Editing a minibinder against a Tenacibaculum DUF4265 protein

The target is a DUF4265 domain-containing protein from Tenacibaculum, or possibly one domain of it.

Target sequence: MKKILFEYEILDEFGVESIWTTSLGNDVYRIENIPFYAKEYAYKDLVKVKKINDSLYVDVLYEESGNSVIRILFNEEDLDLKQEVTSELERLGCGWEGSNIDRLISINVPKNIDYSEVEDFLIKGELLETFEYEEACISEKHQEDNNE

Starting binder sequence: RDIAAELIELALEALRADDRAAAKVLLEIIQDYRRRNRGEANRSEIFQAQVQIIAFLEFGDYRPSDDFETARR

A model of the two together, with the target as the first chain:
């Protein structure tokens, strides 16, 4: 696997996130972990890269995987509920990855699950003030799920 | 005037000035603002501002330069 850089804009600054990828040839790479900061790219998306100063950066989406990415930021007072929240997301068919910020996790929503069920759970959690969430990348398929 | 944009700008000013006291206060203000304004158009930017403030308070550096190895927990 190879680390590819995602340059992203945040609050008038630019950050860089390194993502593990698999080369598929012809400058096409598959994303192998769930992004934490970059937006509009999902787990297993195919991307084209560009070279800048001997480093490889994501250039454009080549083919969406159909997966989606949600980020969850737990309220500090409710961090003890993190295991319950991640267990329910896993029951719904999602994967997740932790970060060095204990309150922040990134969620993979696989293409084949009904996004409306995941969204219902997320809305409840936010209403209960357990966590806040962000839809970092919602695939075309999952957008259609919300429209039913 | 866009309140979300002002909060984001104040957050950047505090982070650039290395002002921990201001960052702590702004984190609370931003969290309260978001809870009361869930339909905010700048929802993603407000989410990210909180993450940057938390990173600053925990690690002393708000520019996300995480070289993480993913671990399933």
């Amino acid at each position: 696997m190879k680390k590819i850089l995602f340059e992203y804009e945040i609050l008038d600054e630019f950050g860089v996130e390194s993502i593990w990828t698999t080369s598929l040839g012809n400058d096409v790479y598959r994303i192998e972990n769930i992004p934490f900061y970059a937006k509009e790219y999902a787990y297993k998306d195919l991307v084209k890269v560009k070279k800048i100063n001997d480093s490889l950066y994501v250039d454009v989406l080549y083919e969406e995987s159909g997966n989606s990415v949600i980020r969850i930021l737990f309220n500090e007072e409710d961090l003890d509920l993190k295991q319950e929240v991640t267990s329910e997301l896993e029951r719904l068919g999602c994967g997740w990855e932790g970060s060095n910020i204990d309150r922040l996790i990134s969620i993979n929503v696989p293409k084949n699950i009904d996004y409306s069920e995941v969204e219902d759970f997320l809305i409840k959690g936010e209403l209960l003030e357990t966590f806040e969430y962000e839809e970092a990348c919602i695939s075309e398929k999952h957008q259609e799920d919300n429209n039913e | 005037r866009d309140i979300a944009a002002e909060l984001i700008e104040l957050a950047l000013e505090a982070l650039r000035a290395d002002d921990r006291a201001a960052a702590k206060v702004l984190l609370e203000i931003i969290q309260d603002y978001r809870r009361r304004n869930r339909g905010e158009a700048n929802r993603s930017e407000i989410f990210q501002a909180q993450v940057q403030i938390i990173a600053f308070l925990e690690f002393g550096d708000y520019r996300p330069s995480d070289d993480f190895e993913t671990a399933r927990r």

Every structure and effect on binding here is a computed prediction, not a measurement.

Mutant 1 makes I8D, F68V and R72W in the starting binder, the first incumbent. Binder Ile8 rests on target Leu11, while in the binder's tail Phe68 grazes target Ser18 and Arg72 has no steady partner. Predicted binding is reduced. Asp8 still meets Leu11, Val68 reaches target Tyr37, and Trp72 only brushes target Glu97. A charge against leucine may be costly, but the edits cannot be separated.

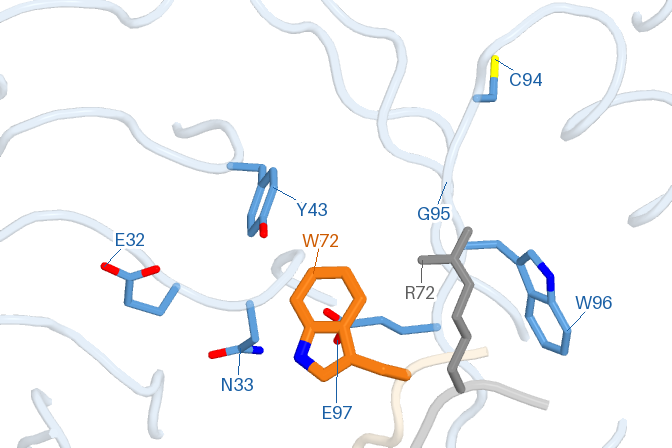
R72W near target Trp96 and Glu97, with the old side chain gray, the new one orange and target residues blue. Dashes in these pictures mark polar contacts in a single prediction; the text follows the consensus of the predictions, so the two can differ.

Mutant 2 combines Q48M and I54K in the binder's third helix. Gln48 touches target Ile10 and hydrogen-bonds to target Glu134, and Ile54 lies against target Leu73. Predicted binding is sharply reduced. Met48 trades its hydrogen bond for contact with target Tyr37 and Arg71. Lys54 bonds to the target backbone but sits close to target Arg103, so repulsion between positive charges is a plausible cost.

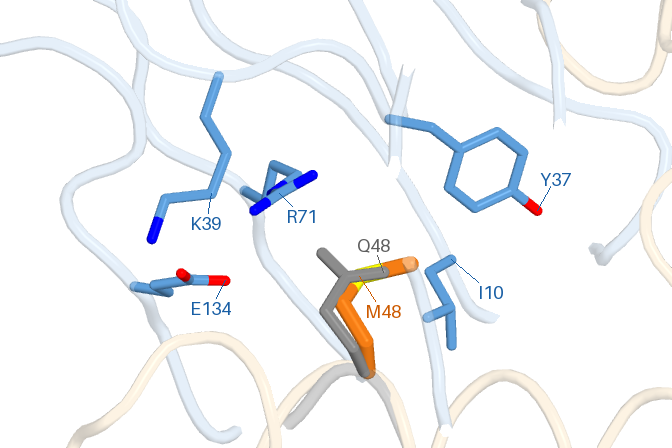
Q48M among target Ile10, Tyr37, Arg71 and Glu134.

Mutant 3 carries R43K, F47M and A71V. Binder Arg43 pairs with target Glu126 and bonds to the backbone of target Tyr133. Binder Phe47 covers target Arg71 to Leu73, Leu104 and Glu132 to Glu134, and binder Ala71 skims target Glu97 and Gly98. Predicted binding is essentially unchanged, so the incumbent stays. Lys43 keeps both polar links, Met47 covers most of the same patch, and Val71 makes a backbone hydrogen bond with Gly98. The replacements seem to do much the same jobs.

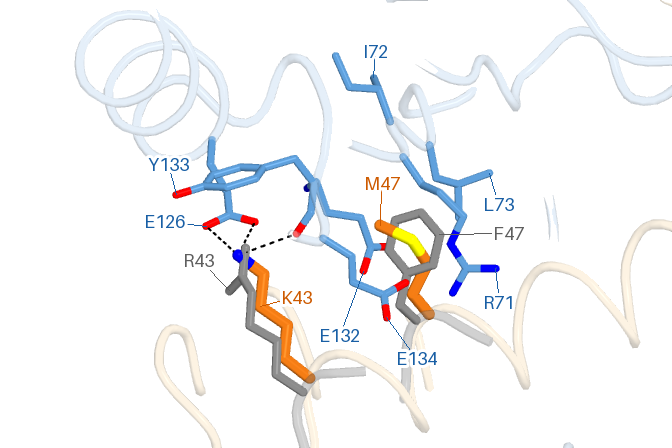
F47M and R43K beside target Leu73, Glu126 and Tyr133.

In mutant 4 the edits are R38F and Q48L. Binder Arg38, in a loop, forms a salt bridge with target Glu126, and binder Gln48 bonds to target Glu134. The result is no real change in predicted binding. Phe38 still leans on Glu126, and Leu48 nestles against target Tyr8, Ile10 and Tyr37. New nonpolar contact may offset the lost polar bonds.

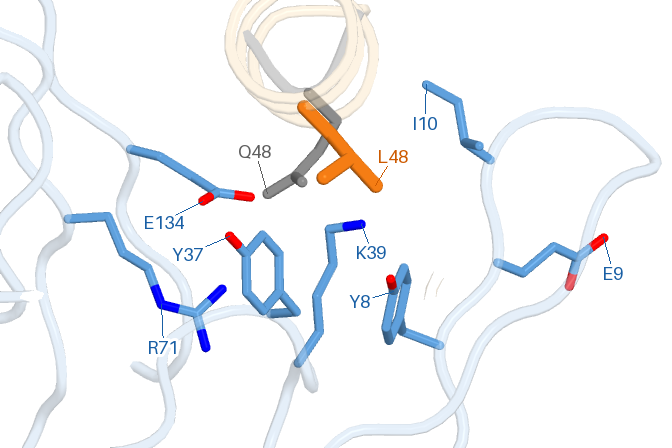
Q48L with target Tyr8, Ile10, Tyr37 and Glu134.

Mutant 5 pairs I54K with R63M. Binder Ile54 touches target Leu73, and Arg63 in the binder's tail makes a salt bridge with target Glu13. Predicted binding is greatly reduced. Met63 lies along target Ile10, Glu13 and Phe14 without the charge pair. Lys54 finds target Glu76, yet again sits near target Arg103. Two large losses sharing I54K make that lysine a suspect, though it never appears alone.

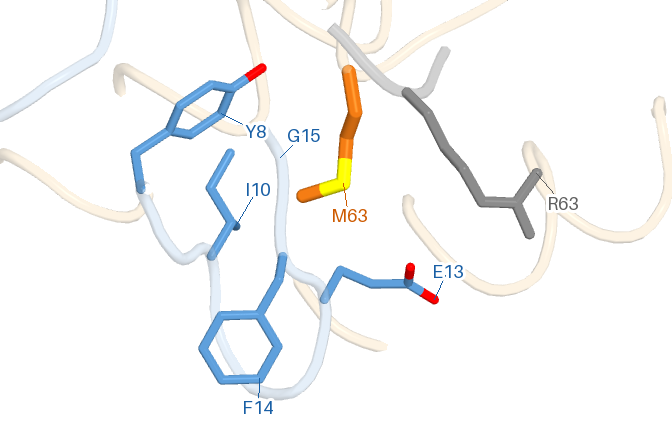
R63M beside target Ile10, Glu13 and Phe14.

Mutant 6 makes L12Y and R72S. Leu12, in the binder's first helix, contacts target Leu11, and binder Arg72 has no stable contact. This leaves predicted binding about the same. Tyr12 extends to target Ile10, while Ser72 merely skims target Trp96 to Gly98. Binder Arg38 loses its salt bridge, which may cancel any gain.

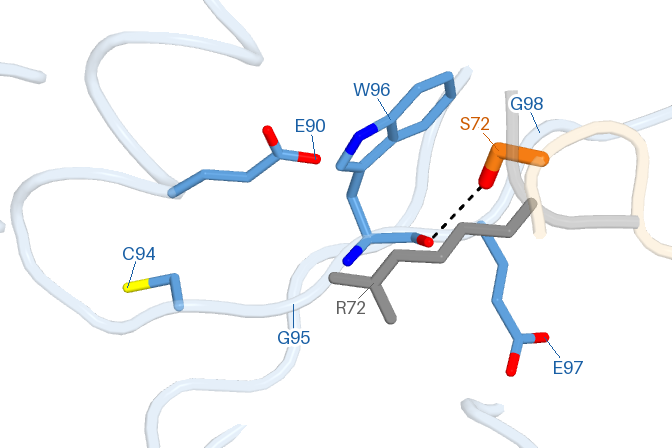
R72S near target Trp96, Glu97 and Gly98.

Mutant 7 brings together Q31G and I54L. Gln31, in the binder's second helix, grazes target Arg103 and Glu132, and binder Ile54 sits on target Leu73. Here predicted binding is reduced. Leu54 keeps Leu73 and adds Arg103, Gly31 hardly touches anything, and the salt bridge from binder Arg38 disappears. These small changes offer no clear explanation.

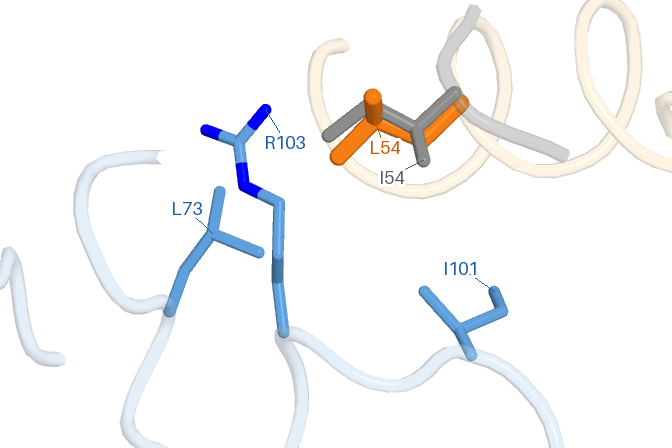
I54L with target Leu73, Ile101 and Arg103.

Mutant 8 puts F47Y, A49L and E58P into the third helix. Binder Phe47 covers the patch around target Leu73, Ala49 brushes target Leu11, and Glu58 brushes target Asn100 and Ile101. A large reduction in predicted binding follows. The binder shifts, Tyr47 loses target Ile72 and Leu104, Leu49 gains nothing, and Pro58 has no steady contact. The added hydroxyl may fit poorly, or proline, which lacks a backbone NH, may distort the helix.

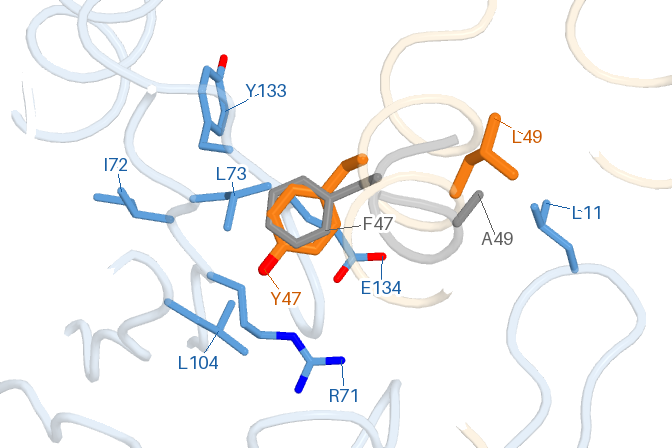
F47Y and A49L with target Leu11, Leu73, Leu104 and Tyr133.

Mutant 9 carries I8A, I54M and E58D. Binder Ile8 and Ile54 rest on target Leu11 and Leu73 respectively, and binder Glu58 lightly touches target Asn100 and Ile101. Predicted binding is much reduced. Ala8 scarcely reaches Leu11, Met54 adds target Arg103, and Asp58 loses touch. Binder Arg63 and Pro64 also let go of target Glu13 and Tyr37, so the cost may be spread across the interface.

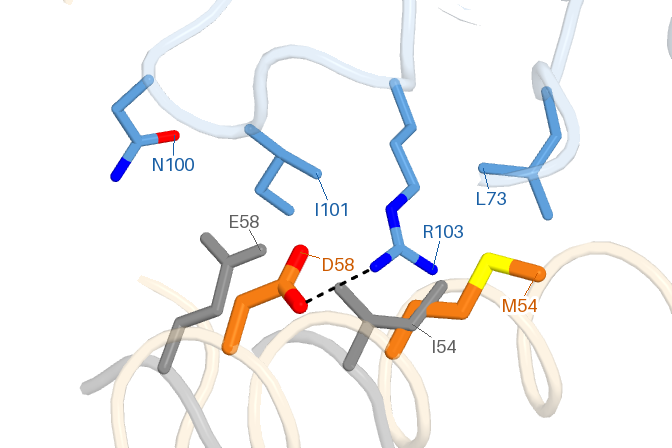
I54M and E58D near target Leu73, Asn100, Ile101 and Arg103.

Mutant 10 makes S44Q and V51F, both in the third helix. Binder Ser44 hydrogen-bonds to target Lys39 and Glu134, and binder Val51 touches target Leu104. Predicted binding is strongly reduced. Gln44 bonds to the backbone of target Glu135 instead. Phe51 spreads onto target Tyr37 and Arg71, while binder Phe47 loses target Ile72 and Leu104. The new ring may be crowding its neighbour.

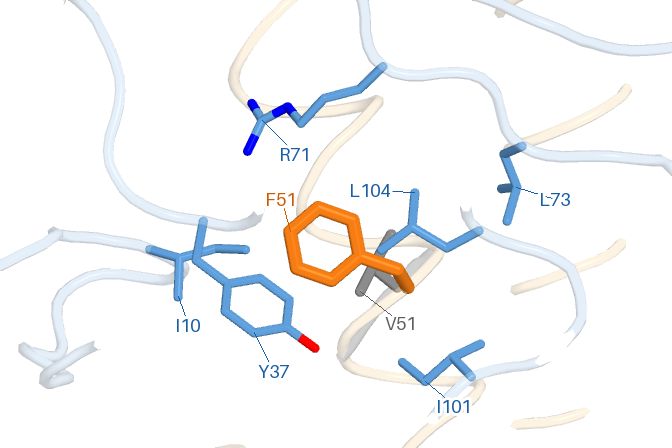
V51F among target Tyr37, Arg71, Leu73 and Leu104.

Mutant 11 combines Q52M and F68P. Binder Gln52 lies against target Ile10, and binder Phe68 only grazes target Ser18. Predicted binding is improved, and this mutant becomes the incumbent. Met52 spans target Ile10, Leu11 and Glu13, and Pro68 settles against target Ser18, Ile19, Trp20 and Asn33. Methionine probably suits the nonpolar Ile10 and Leu11, and proline may stiffen the tail in a useful shape. Either or both could account for the gain.

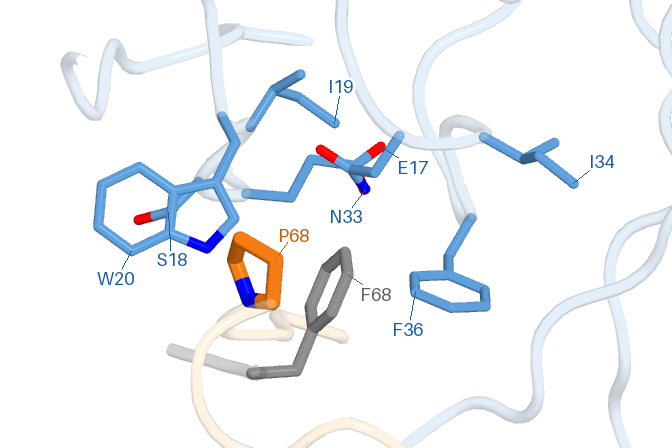
F68P beside target Ser18, Ile19, Trp20 and Asn33.

Mutant 12 adds V51S, D67V and E69M. Binder Val51 now touches target Tyr37 and Leu104, and binder Asp67 and Glu69 both form salt bridges with target Lys3. Predicted binding is markedly reduced. Ser51 makes only glancing contact, Val67 turns to target Phe36 and Tyr37, and Met69 meets target Met1 and Trp20. Losing the nonpolar fit at 51, the charge pairs, or both is the likely cause.

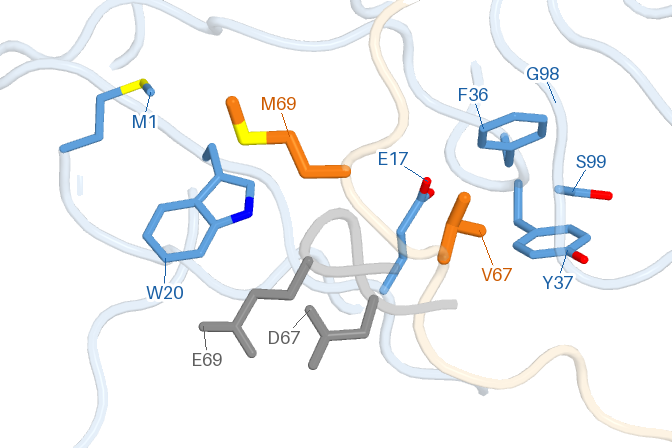
D67V and E69M near target Met1, Trp20, Phe36 and Tyr37.

Mutant 13 makes L27W, F47W and V51W. Binder Leu27 has no steady target contact, while Phe47 and Val51 sit side by side over target Leu104. Predicted binding is severely reduced. The binder cannot be placed with confidence, so new contacts cannot be read. Neighbouring tryptophans at 47 and 51 may simply be too bulky.

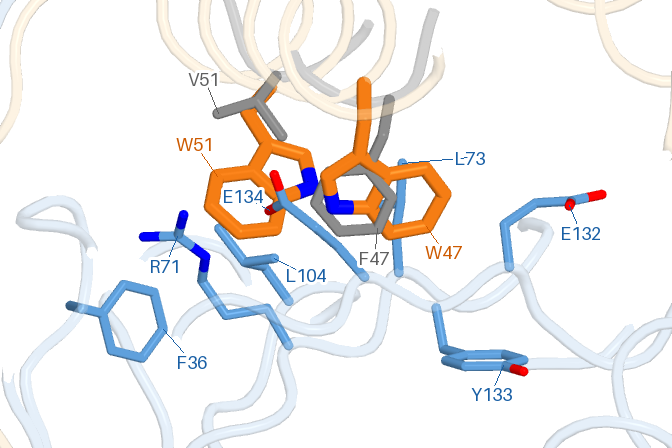
F47W and V51W with target Arg71, Leu73 and Leu104.

Mutant 14 carries R43K, F47M and A71I. Binder Arg43 holds target Glu126 and Tyr133, Phe47 covers the patch around target Leu73, and binder Ala71 has no stable partner. With these edits predicted binding is improved, and they join Q52M and F68P in a new incumbent. Lys43 keeps the polar links, Met47 keeps all of the patch except target Leu104, and Ile71 rests on target Glu97. Isoleucine may help anchor the tail, but the similar mutant 3 also lacked Met52 and Pro68, so Ile71 cannot take sole credit.

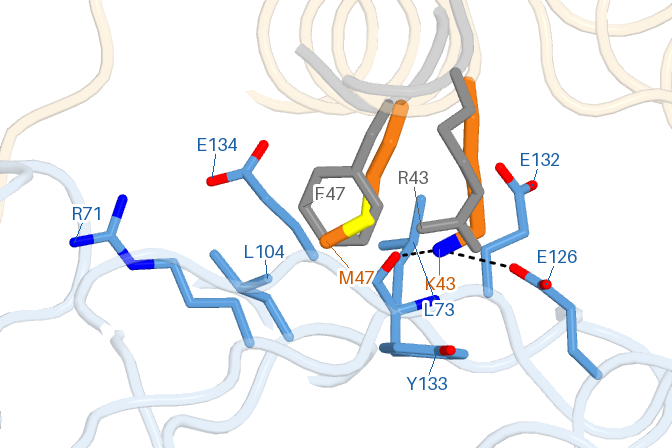
F47M and R43K with target Arg71, Leu73, Glu126 and Tyr133.

Mutant 15 pairs Q50W with D67R. Binder Gln50 touches target Leu73 and hydrogen-bonds to target Glu132, and binder Asp67 pairs with target Lys3. The outcome is a steep reduction in predicted binding. Trp50 loses the hydrogen bond, and binder Met47 loses Glu132 too. Arg67 leaves Lys3 for target Glu17 and Glu97. Bulk at 50 or a rearranged tail may outweigh these new salt bridges.

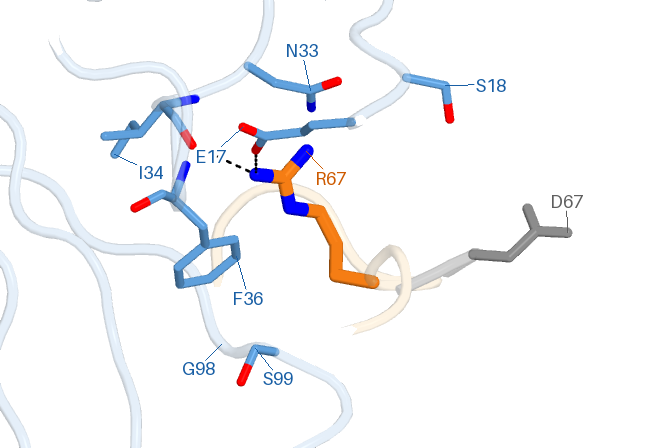
D67R near target Glu17, Ser18 and Phe36, with the old binder laid onto the new pose.

Mutant 16 makes R36A, E45R and I54L. Binder Arg36 has no steady contact, Glu45 touches target Leu11, and Ile54 now sits on target Ile101. Predicted binding is effectively unchanged. Ala36 stays clear of the target, Arg45 still touches Leu11, and Leu54 keeps Ile101 and adds target Arg103. The preserved contacts probably explain the tolerance.

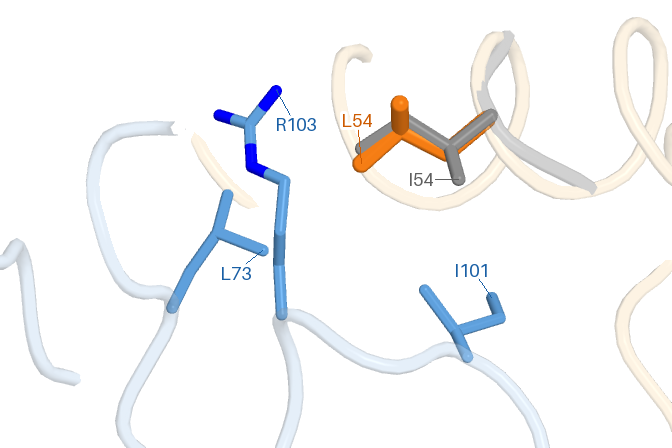
I54L beside target Leu73, Ile101 and Arg103.

Mutant 17 combines Q31G, R34S and E45R. Binder Gln31 now hydrogen-bonds to target Arg103, Arg34 forms salt bridges with target Glu126 and Glu132, and Glu45 touches target Leu11. Again, predicted binding holds about level. Gly31 loses contact, Ser34 hydrogen-bonds to Glu132, and Arg45 stays on Leu11. The lost salt bridges appear dispensable, perhaps because water competes for such charges.

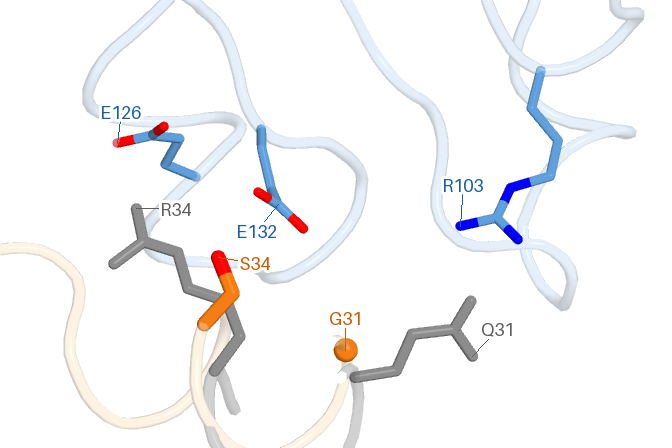
R34S and Q31G with target Arg103, Glu126 and Glu132.

Mutant 18 carries I54L, Y62A and D66L. Binder Ile54 touches target Ile101 and Tyr62 leans on target Glu13. Binder Asp66 touches target Phe36 and bonds to the backbones of target Ser18 and Asn100. Predicted binding is reduced. Leu54 adds target Arg103, Ala62 loses contact, and Leu66 stays against Phe36 and Asn100 without the hydrogen bonds. Since mutant 16 tolerates I54L, the tail edits are the likelier cause.

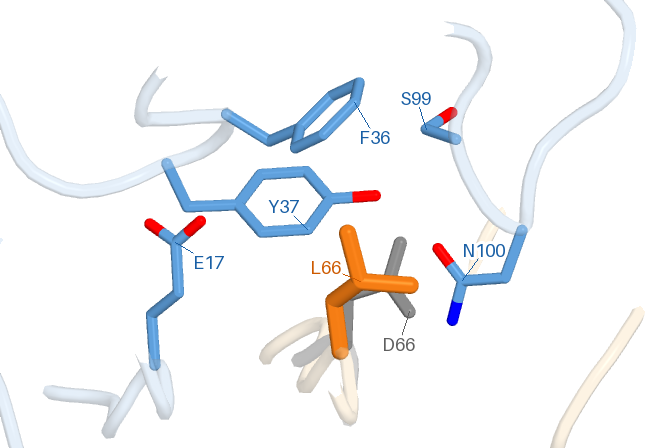
D66L among target Phe36, Ser99 and Asn100.

The best design overall is mutant 14, carrying R43K, F47M, Q52M, F68P and A71I. Its predicted binding is greatly improved over the start, and its interface is modelled with confidence.

Final binder sequence: RDIAAELIELALEALRADDRAAAKVLLEIIQDYRRRNRGEANKSEIMQAQVMIIAFLEFGDYRPSDDPETIRR

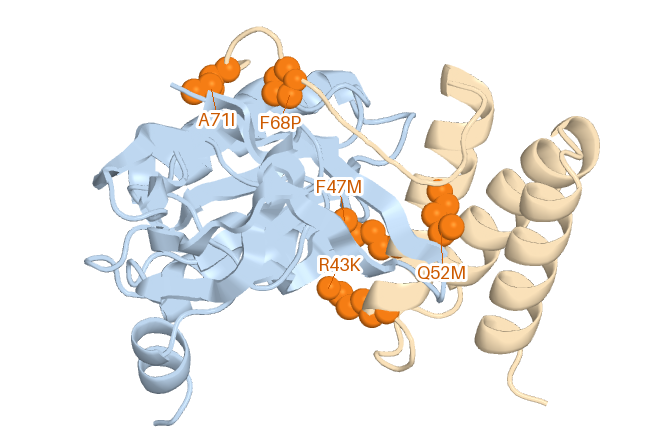
The final complex, with the target pale blue, the binder pale orange and side chains that differ from the start as orange spheres.

The predictions favor a third helix that lays moderately sized nonpolar side chains on this target. That means methionine or phenylalanine at binder 47 over target Leu73, valine at 51 against target Leu104, methionine at 52 on target Ile10 and Leu11, and isoleucine or possibly leucine at 54 beside target Ile101. Around them, favored designs keep a positive residue at binder 43 for target Glu126, and Ser44 and Gln50 for target Glu134 and Glu132.

In the tail, the predictions favor binder Tyr62 and Arg63 at target Glu13, Asp66 bonded to the target backbone, Asp67 facing target Lys3, Pro68 by target Trp20 and Ile71 on target Glu97. Binder positions 34, 36, 38 and 45 look more forgiving.

They disfavor lysine at binder 54 near target Arg103, aromatic rings or serine at 51, tyrosine at 47, tryptophan at 47 or 50, proline at 58, and loss of the negative charge at 67. All these edits came in combination, so each preference is an inference.